A phenylalanine in a loop of ribonuclease HII from Syntrophobacter fumaroxidans is the landmark of this binding site. A 73-residue minibinder gathers side chains from two helices around it and also reaches the target's neighboring helices and strand.

Target sequence: MGRKPVEALAMDMLHFEKQAYRQGFQLVAGIDEVGRGPLAGPVVAAAVVVPAGVRLPGVADSKKLSAGQRESCCEDILSCGCDVGIGRVEPSEIDRVNILQATFQAMIAAVAGLKTPPHCLLIDGPYELPLFIAQKGIPQGDAKSLSIAAASIVAKVHRDRLMCEYHLKYPVYGFDRNKGYGTARHLDALRRYGPCPIHRLSFGGVRASEGEGLETAAGRQSSEGKKGRRPRG

Starting binder: MSRAELRREAHKLSTRIAKVMRKYLRTDVARLLGEAYDVGLEAFNRFKAGERDFLEELERRFEDVLERLERAA

Here is the predicted structure of the unmutated complex.
């Protein structure tokens, strides 16, 4: 027995795509990012064009997916004829500009990674990219747009894998579980060991530990702690 | 040039920049990719602000960034 609100939400996941099709846009890319909040690692964005008629049943429930289910959904997206582009921006550039502009850089790279240039962009959040392409920012778009939900899954899976790889290189911070977010374990490790090369030195939680790390790690060059501007991320 | 012509030429620059950012995505040149992005962002913002005399300067800046990217890669 389907209730009206649940059935209406399921039926509306193509609402914004259909709206763009009615406006004459054939290739509509959903865009989302992951990793604005972490203290370490890149920000990652994905762009996904879901062809008309393609079904992605698990994607509409993306917020409820386990890590294994998310991996499975990502494989479905990559194998079903979707066009997919991925972009990422490293901590050094995040520190140079700020997290918002770095997120836009990642999204632009994701769009450029599509095999075919899109005609319209549906972007998660109230954002406008500095691109001369028709676009619509959709707050909470991953809950409202199938292509944005697909992009959210692709970006999350990609970034989680990167953070697990970084855990192998820098195991004391717990990146395999916290994915760079400022958990108690991560902050404690920052206090004890200082930042590693993928830490975002402009972020407040990292800067606080940087002063402690400099005191603990006698002989560190002062250039590692110098910053051109305050973090905004 | 007209605003429509200016928009088309700015779009060509923006497209070139995006392709360069994609081409070098996984190289150790993140700062130079950021400089390319900054050119595109400035073109977009100055166009939106109604400016008409910015494109030649920004195209020159992008060519410099591109040359440095090619040397570093």
């Amino acid at each position: 027995m389907g209730r009206k609100p649940v059935e209406a939400l399921a039926m509306d996941m193509l609402h914004f795509e259909k709206q763009a099709y009615r406006q004459g846009f054939q290739l509509v890319a959903g865009i989302d990012e992951v990793g604005r909040g972490p203290l370490a690692g890149p920000v990652v964005a994905a762009a996904v064009v879901v062809p008309a008629g393609v079904r992605l049943p698990g994607v509409a429930d993306s917020k409820k997916l386990s890590a294994g289910q998310r991996e499975s959904c990502c494989e479905d997206i990559l194998s079903c004829g979707c066009d997919v582009g991925i972009g990422r921006v490293e901590p050094s550039e995040i520190d140079r500009v700020n997290i918002l502009q770095a997120t836009f850089q990642a999204m632009i790279a994701a769009v450029a990674g599509l095999k075919t240039p899109p005609h319209c962009l549906l972007i998660d959040g109230p954002y406008e990219l500095p691109l001369f392409i028709a676009q619509k920012g959709i707050p909470q778009g991953d809950a409202k747009s199938l292509s944005i939900a697909a992009a959210s899954i692709v970006a999350k899976v990609h970034r989680d894998r990167l953070m697990c790889e970084y855990h192998l290189k820098y195991p004391v911070y717990g990146f395999d579980r916290n994915k760079g977010y400022g958990t108690a374990r991560h902050l404690d490790a920052l206090r004890r060991y200082g930042p590693c090369p993928i830490h975002r030195l402009s972020f407040g939680g990292v800067r606080a530990s940087e002063g402690e790390g400099l005191e603990t790690a006698a002989g560190r060059q002062s250039s590692e702690g110098k910053k051109g501007r305050r973090p905004r991320g | 040039m007209s605003r429509a012509e200016l928009r088309r030429e700015a779009h060509k620059l923006s497209t070139r920049i995006a392709k360069v950012m994609r081409k070098y995505l996984r190289t150790d040149v993140a700062r130079l990719l950021g400089e390319a992005y900054d050119v595109g962002l400035e073109a977009f913002n100055r166009f939106k602000a109604g400016e008409r005399d910015f494109l030649e300067e920004l195209e020159r800046r992008f060519e410099d960034v591109l040359e440095r990217l090619e040397r570093a890669a």

All structures and effects on binding here are computed, not measured, and reflect how a model judges the interface. Each mutant is made from, and compared with, the template, meaning the best binder so far.

Binder Y37 hydrogen-bonds to target Q101 and rests against F104, Q105, I108 and P130. What effect does Y37->F have on affinity?

Prediction: Affinity decreases. Phenylalanine keeps the packing but has no hydroxyl to offer Q101, so the missing hydrogen bond is the likely cost.

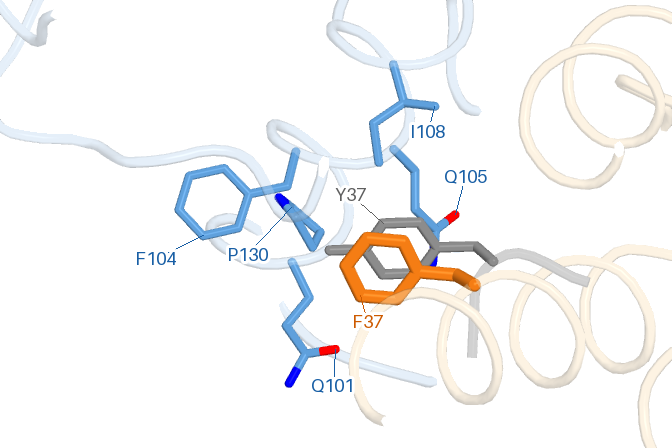
Y37->F, with the old side chain gray, the new one orange, and target Q101, F104, Q105, I108 and P130 blue. Here and below, any dashes link polar atoms that lie close in one sampled model; some don't hold up in repeat predictions, and the text doesn't count them.

Binder R26, in the loop, lies near the similarly charged target R88, while Y37 touches target Q101 and the patch around F104. What do R26->I and Y37->Q together do to affinity?

Prediction: They reduce it sharply. The binder cannot be placed reliably, so there are no new contacts to interpret. Losing the aromatic ring may contribute, but the two effects cannot be separated.

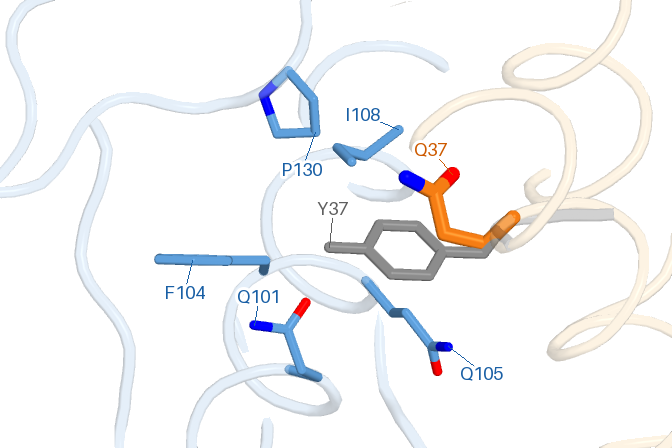
Y37->Q beside target Q101, F104, Q105, I108 and P130.

Binder A18, in the first helix, only grazes target I108 and A112. What does A18->W do to affinity?

Prediction: It lowers it. Tryptophan reaches target V111, L131 and I133. Elsewhere, binder T27 meets target E90, and binder R31 approaches the positive target R96. These distant changes suggest that the bulky ring shifts the binder, which may outweigh the added hydrophobic contact.

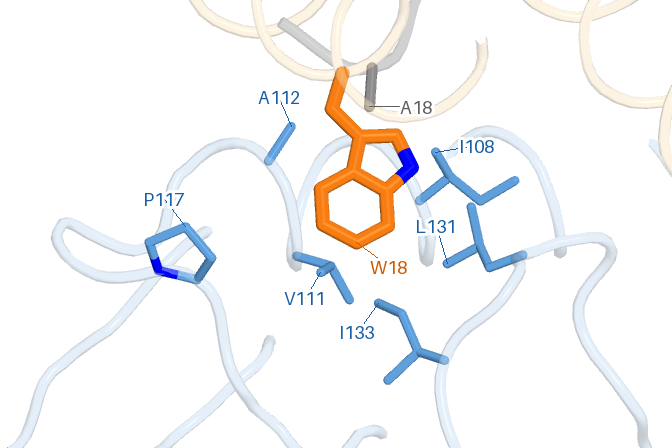
A18->W among target I108, V111, A112, L131 and I133.

Binder Y37, in the second helix, spans target Q101, F104, Q105, I108 and P130. Does Y37->N compromise binding relative to the template?

Prediction: Yes, it does. Asparagine touches only Q105, and binder F44 loses target E128. A short amide apparently replaces neither the ring's packing nor the hydroxyl's reach.

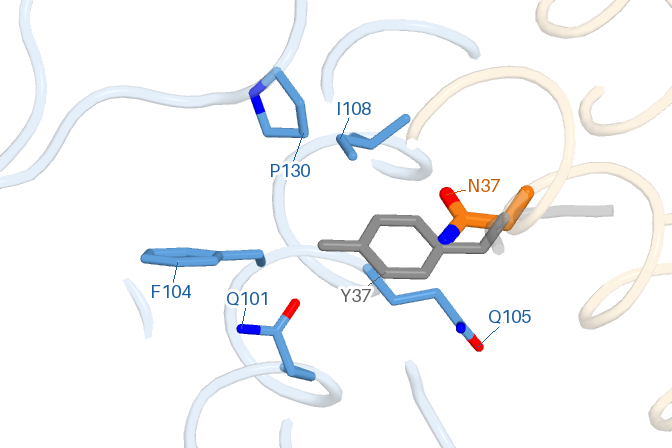
Y37->N beside target Q101, F104, Q105, I108 and P130.

Binder R22, in the first helix, lies against target A112 and G113, and binder R26 sits near target R88. How does affinity respond to R22->H with R26->G?

Prediction: Affinity increases greatly, and this mutant becomes the template. H22 keeps both contacts and adds target A109, while G26 just brushes target R88 and E90. Binder R31 also nears target R96. A closer fit at 22 and relief of repulsion at 26 are both plausible, but neither mutation can be credited alone.

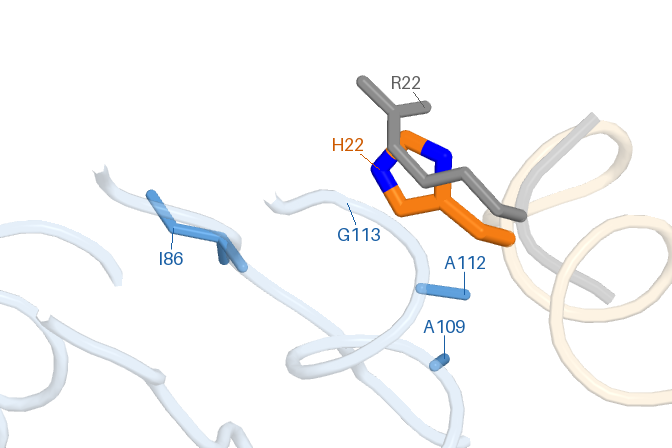
R22->H near target I86, A109, A112 and G113.

Binder S14, in the first helix, touches target F132, and H22 meets target A109, A112 and G113. What do S14->E and H22->Y do to affinity?

Prediction: They reduce it. E14 adds target L131 and a hydrogen bond to the F132 backbone, but Y22 loses A109. Target E128 also loses its contact with binder F44 and its salt bridge to binder K48. The losses seem to outweigh the gains, though either mutation could be responsible.

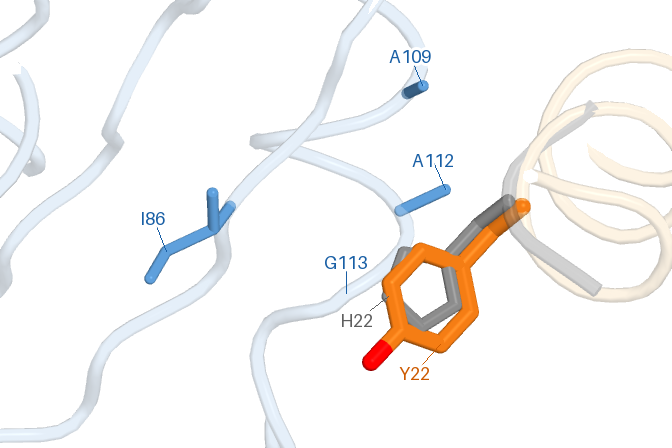
H22->Y near target I86, A109, A112 and G113.

Binder F47, in the second helix, sits against target F132. What does F47->L do to the binder's affinity?

Prediction: It lowers it greatly. Leucine still touches F132, but binder R7 loses a hydrogen bond to that residue's backbone, and binder F44 loses target E128. The aromatic ring probably seats the target loop in a way that a smaller, branched side chain cannot.

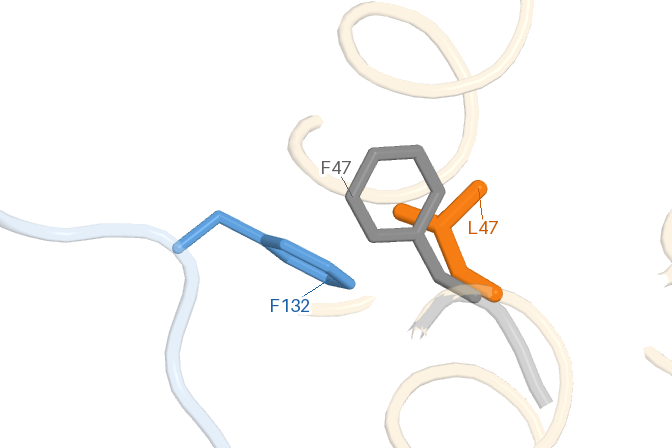
F47->L against target F132.

Binder K19, in the first helix, scarcely reaches target A112. Does K19->M compromise binding?

Prediction: No, it roughly matches the template, which stays unchanged. Methionine settles against A112, and binder R31 is no longer close to target R96. Both changes look helpful, so the contacts do not explain the lack of gain.

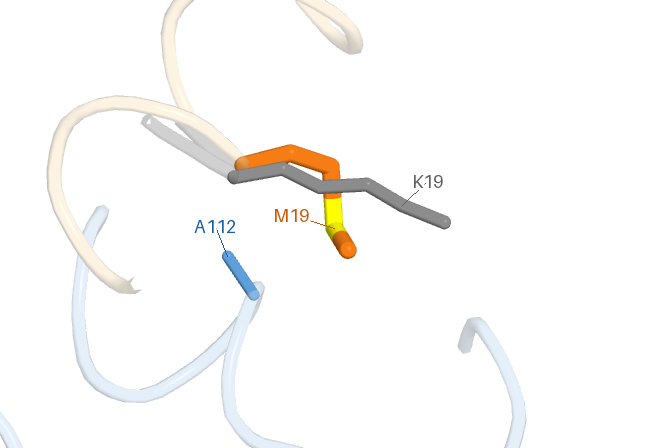
K19->M beside target A112.

Binder D38, in the second helix, forms a salt bridge with target R96. What is the effect of D38->E on affinity?

Prediction: Affinity increases, and E38 joins the template. The salt bridge remains, although E38 now nears the negative target E93 and binder G34 loses its backbone hydrogen bond to R96. The longer side chain may give the bridge better geometry, but the contacts alone do not account for the gain.

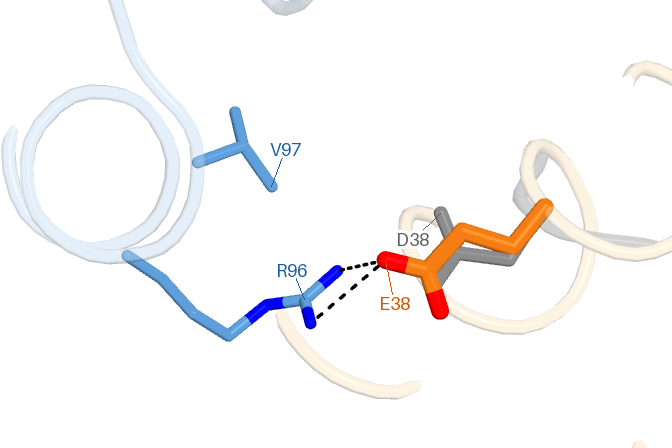
D38->E beside target R96 and V97.

In this template, binder H22 hydrogen-bonds to the backbone of target A109 and touches A109, A112 and G113. Binder G34, in the second helix, skims target E93, R96 and Q105. What do H22->L and G34->Y do to affinity?

Prediction: They reduce it. L22 loses the hydrogen bond and G113, while Y34 meets target V97. Binder H11 and L25 gain target I133 and V89, respectively. Binder R31 and E38 escape their like-charged neighbors, but the salt bridge from E38 to target R96 breaks. The lost polar bonds may explain the drop, with neither mutation isolated.

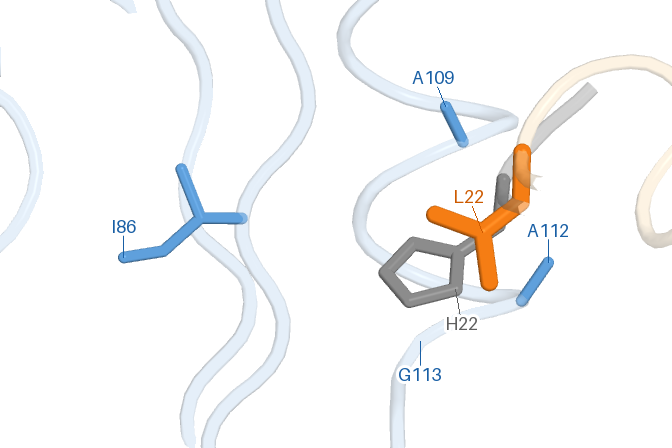
H22->L near target I86, A109, A112 and G113.

Binder F44, in the second helix, covers target E128, P130, L131 and F132. What does F44->W do to affinity?

Prediction: Nothing meaningful; affinity holds steady and F44 stays. Tryptophan touches the same residues, suggesting that there is room for a larger ring but little use for it.

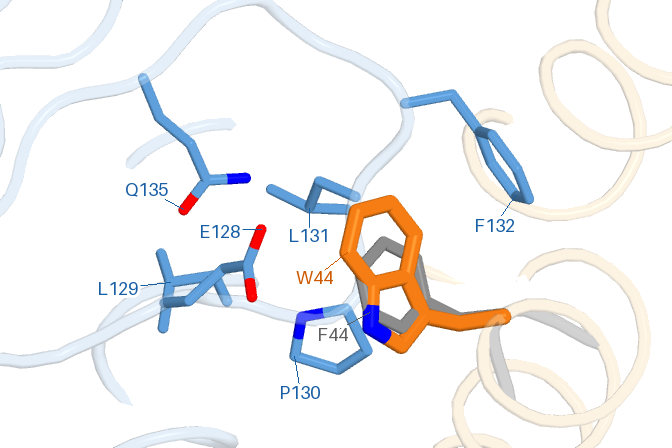
F44->W along target E128, P130, L131 and F132.

Binder L25, in the loop, now makes only glancing contact with target I86, G87, R88 and A109. Does L25->Q compromise binding?

Prediction: No, it improves it, and Q25 is carried forward. Glutamine hydrogen-bonds to the backbone of I86 and R88 and lies against G87 and R88, while binder A30 gains target E90. An amide can both donate and accept hydrogen bonds, which probably suits this strand better than a hydrocarbon does.

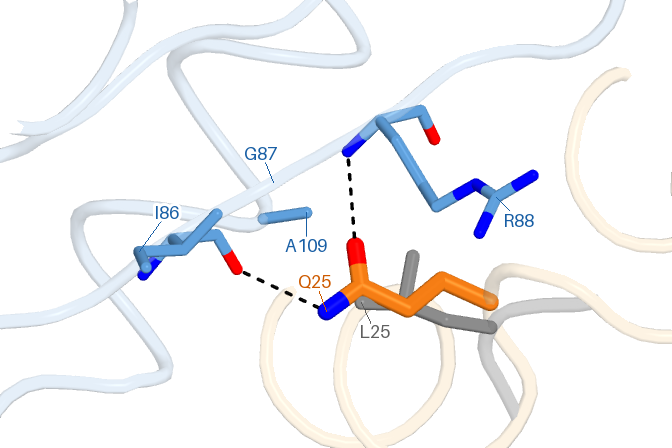
L25->Q beside target I86, G87, R88 and A109.

Binder Q25 bonds to the backbone of target I86 and R88, and binder R31, in the second helix, leans on target R96 despite their shared charge. How do Q25->T and R31->K affect affinity?

Prediction: There is no discernible effect, and neither is kept. T25 retains the G87 contact and the R88 bond but loses I86. K31 still touches R96 without the close approach of charges. A loss and a gain may cancel, or both may be minor.

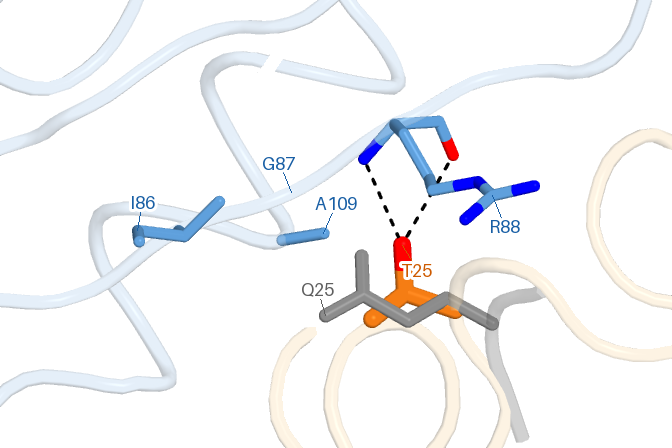
Q25->T beside target I86, G87, R88 and A109.

Binder K19 remains at the fringe of target A112. What does K19->Y do to affinity?

Prediction: It leaves it about the same, and K19 stays. Tyrosine also hardly reaches A112. Together with the methionine result, this suggests a peripheral position.

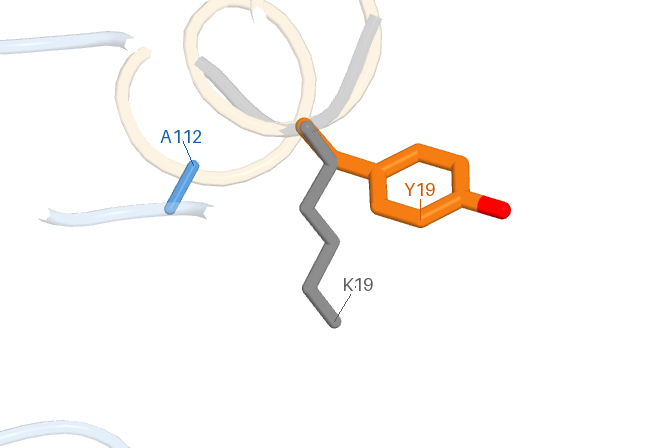
K19->Y beside target A112.

Binder H11, in the first helix, flanks target F132. What does H11->E do to the binder's affinity?

Prediction: Affinity holds steady, and the template is unchanged. Glutamate still touches F132, so the contact apparently needs no ring and tolerates a negative charge.

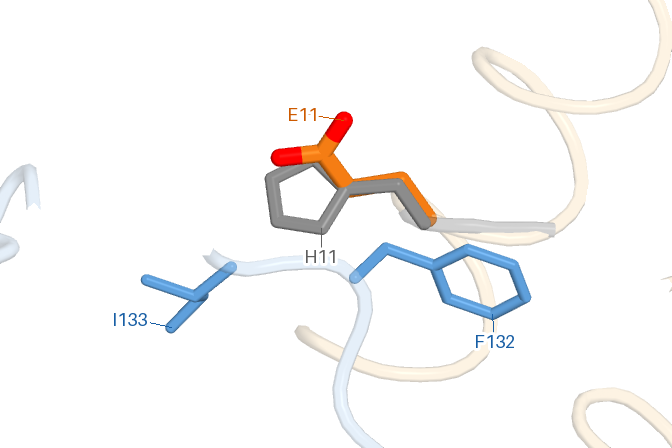
H11->E beside target F132 and I133.

With binder H11 still resting against target F132, does H11->N compromise binding?

Prediction: No, it about matches the template, which keeps H11. Asparagine also maintains the contact, suggesting that several polar side chains can line this side of F132.

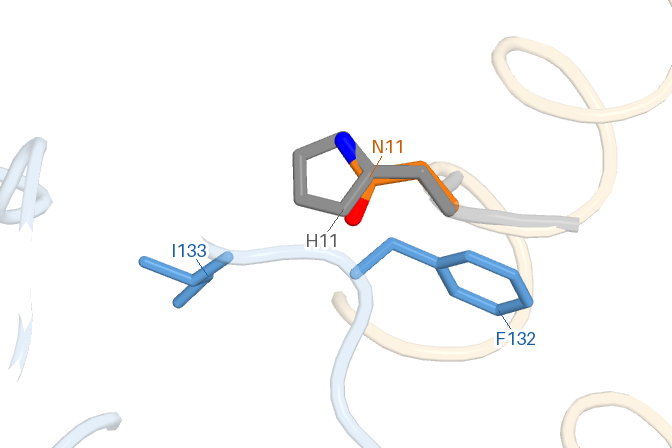
H11->N beside target F132 and I133.

The best design overall carries R22->H, L25->Q, R26->G and D38->E. Its interface is modelled with confidence, and it is predicted to bind far better than the start.

Final binder: MSRAELRREAHKLSTRIAKVMHKYQGTDVARLLGEAYEVGLEAFNRFKAGERDFLEELERRFEDVLERLERAA

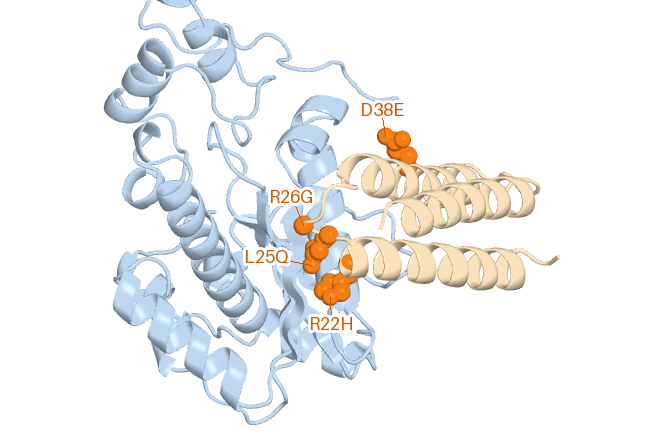
The final complex, with the target pale blue, the binder pale orange, and side chains that differ from the start as orange spheres.

The predictions favor a binder that surrounds target F132 with R7, A10, H11, S14, F44 and F47, with K48 bridging to target E128. They prefer phenylalanine to leucine at binder position 47, accept phenylalanine or tryptophan at 44, and favor tyrosine at 37, whose ring packs while its hydroxyl reaches target Q101.

Across the rest of the site, they favor glutamate at 38 opposite target R96 and a hydrogen-bonding side chain at 25 for the target strand. Histidine at 22, which bonds to the backbone of target I86 and A109 in the final model, is favored together with glycine at 26. Binder positions 11 and 19 tolerate the substitutions tried. The predictions argue against tryptophan at 18, against trimming Y37 or F47, and against the paired changes that replace H22 while disrupting a salt bridge to target R96 or E128.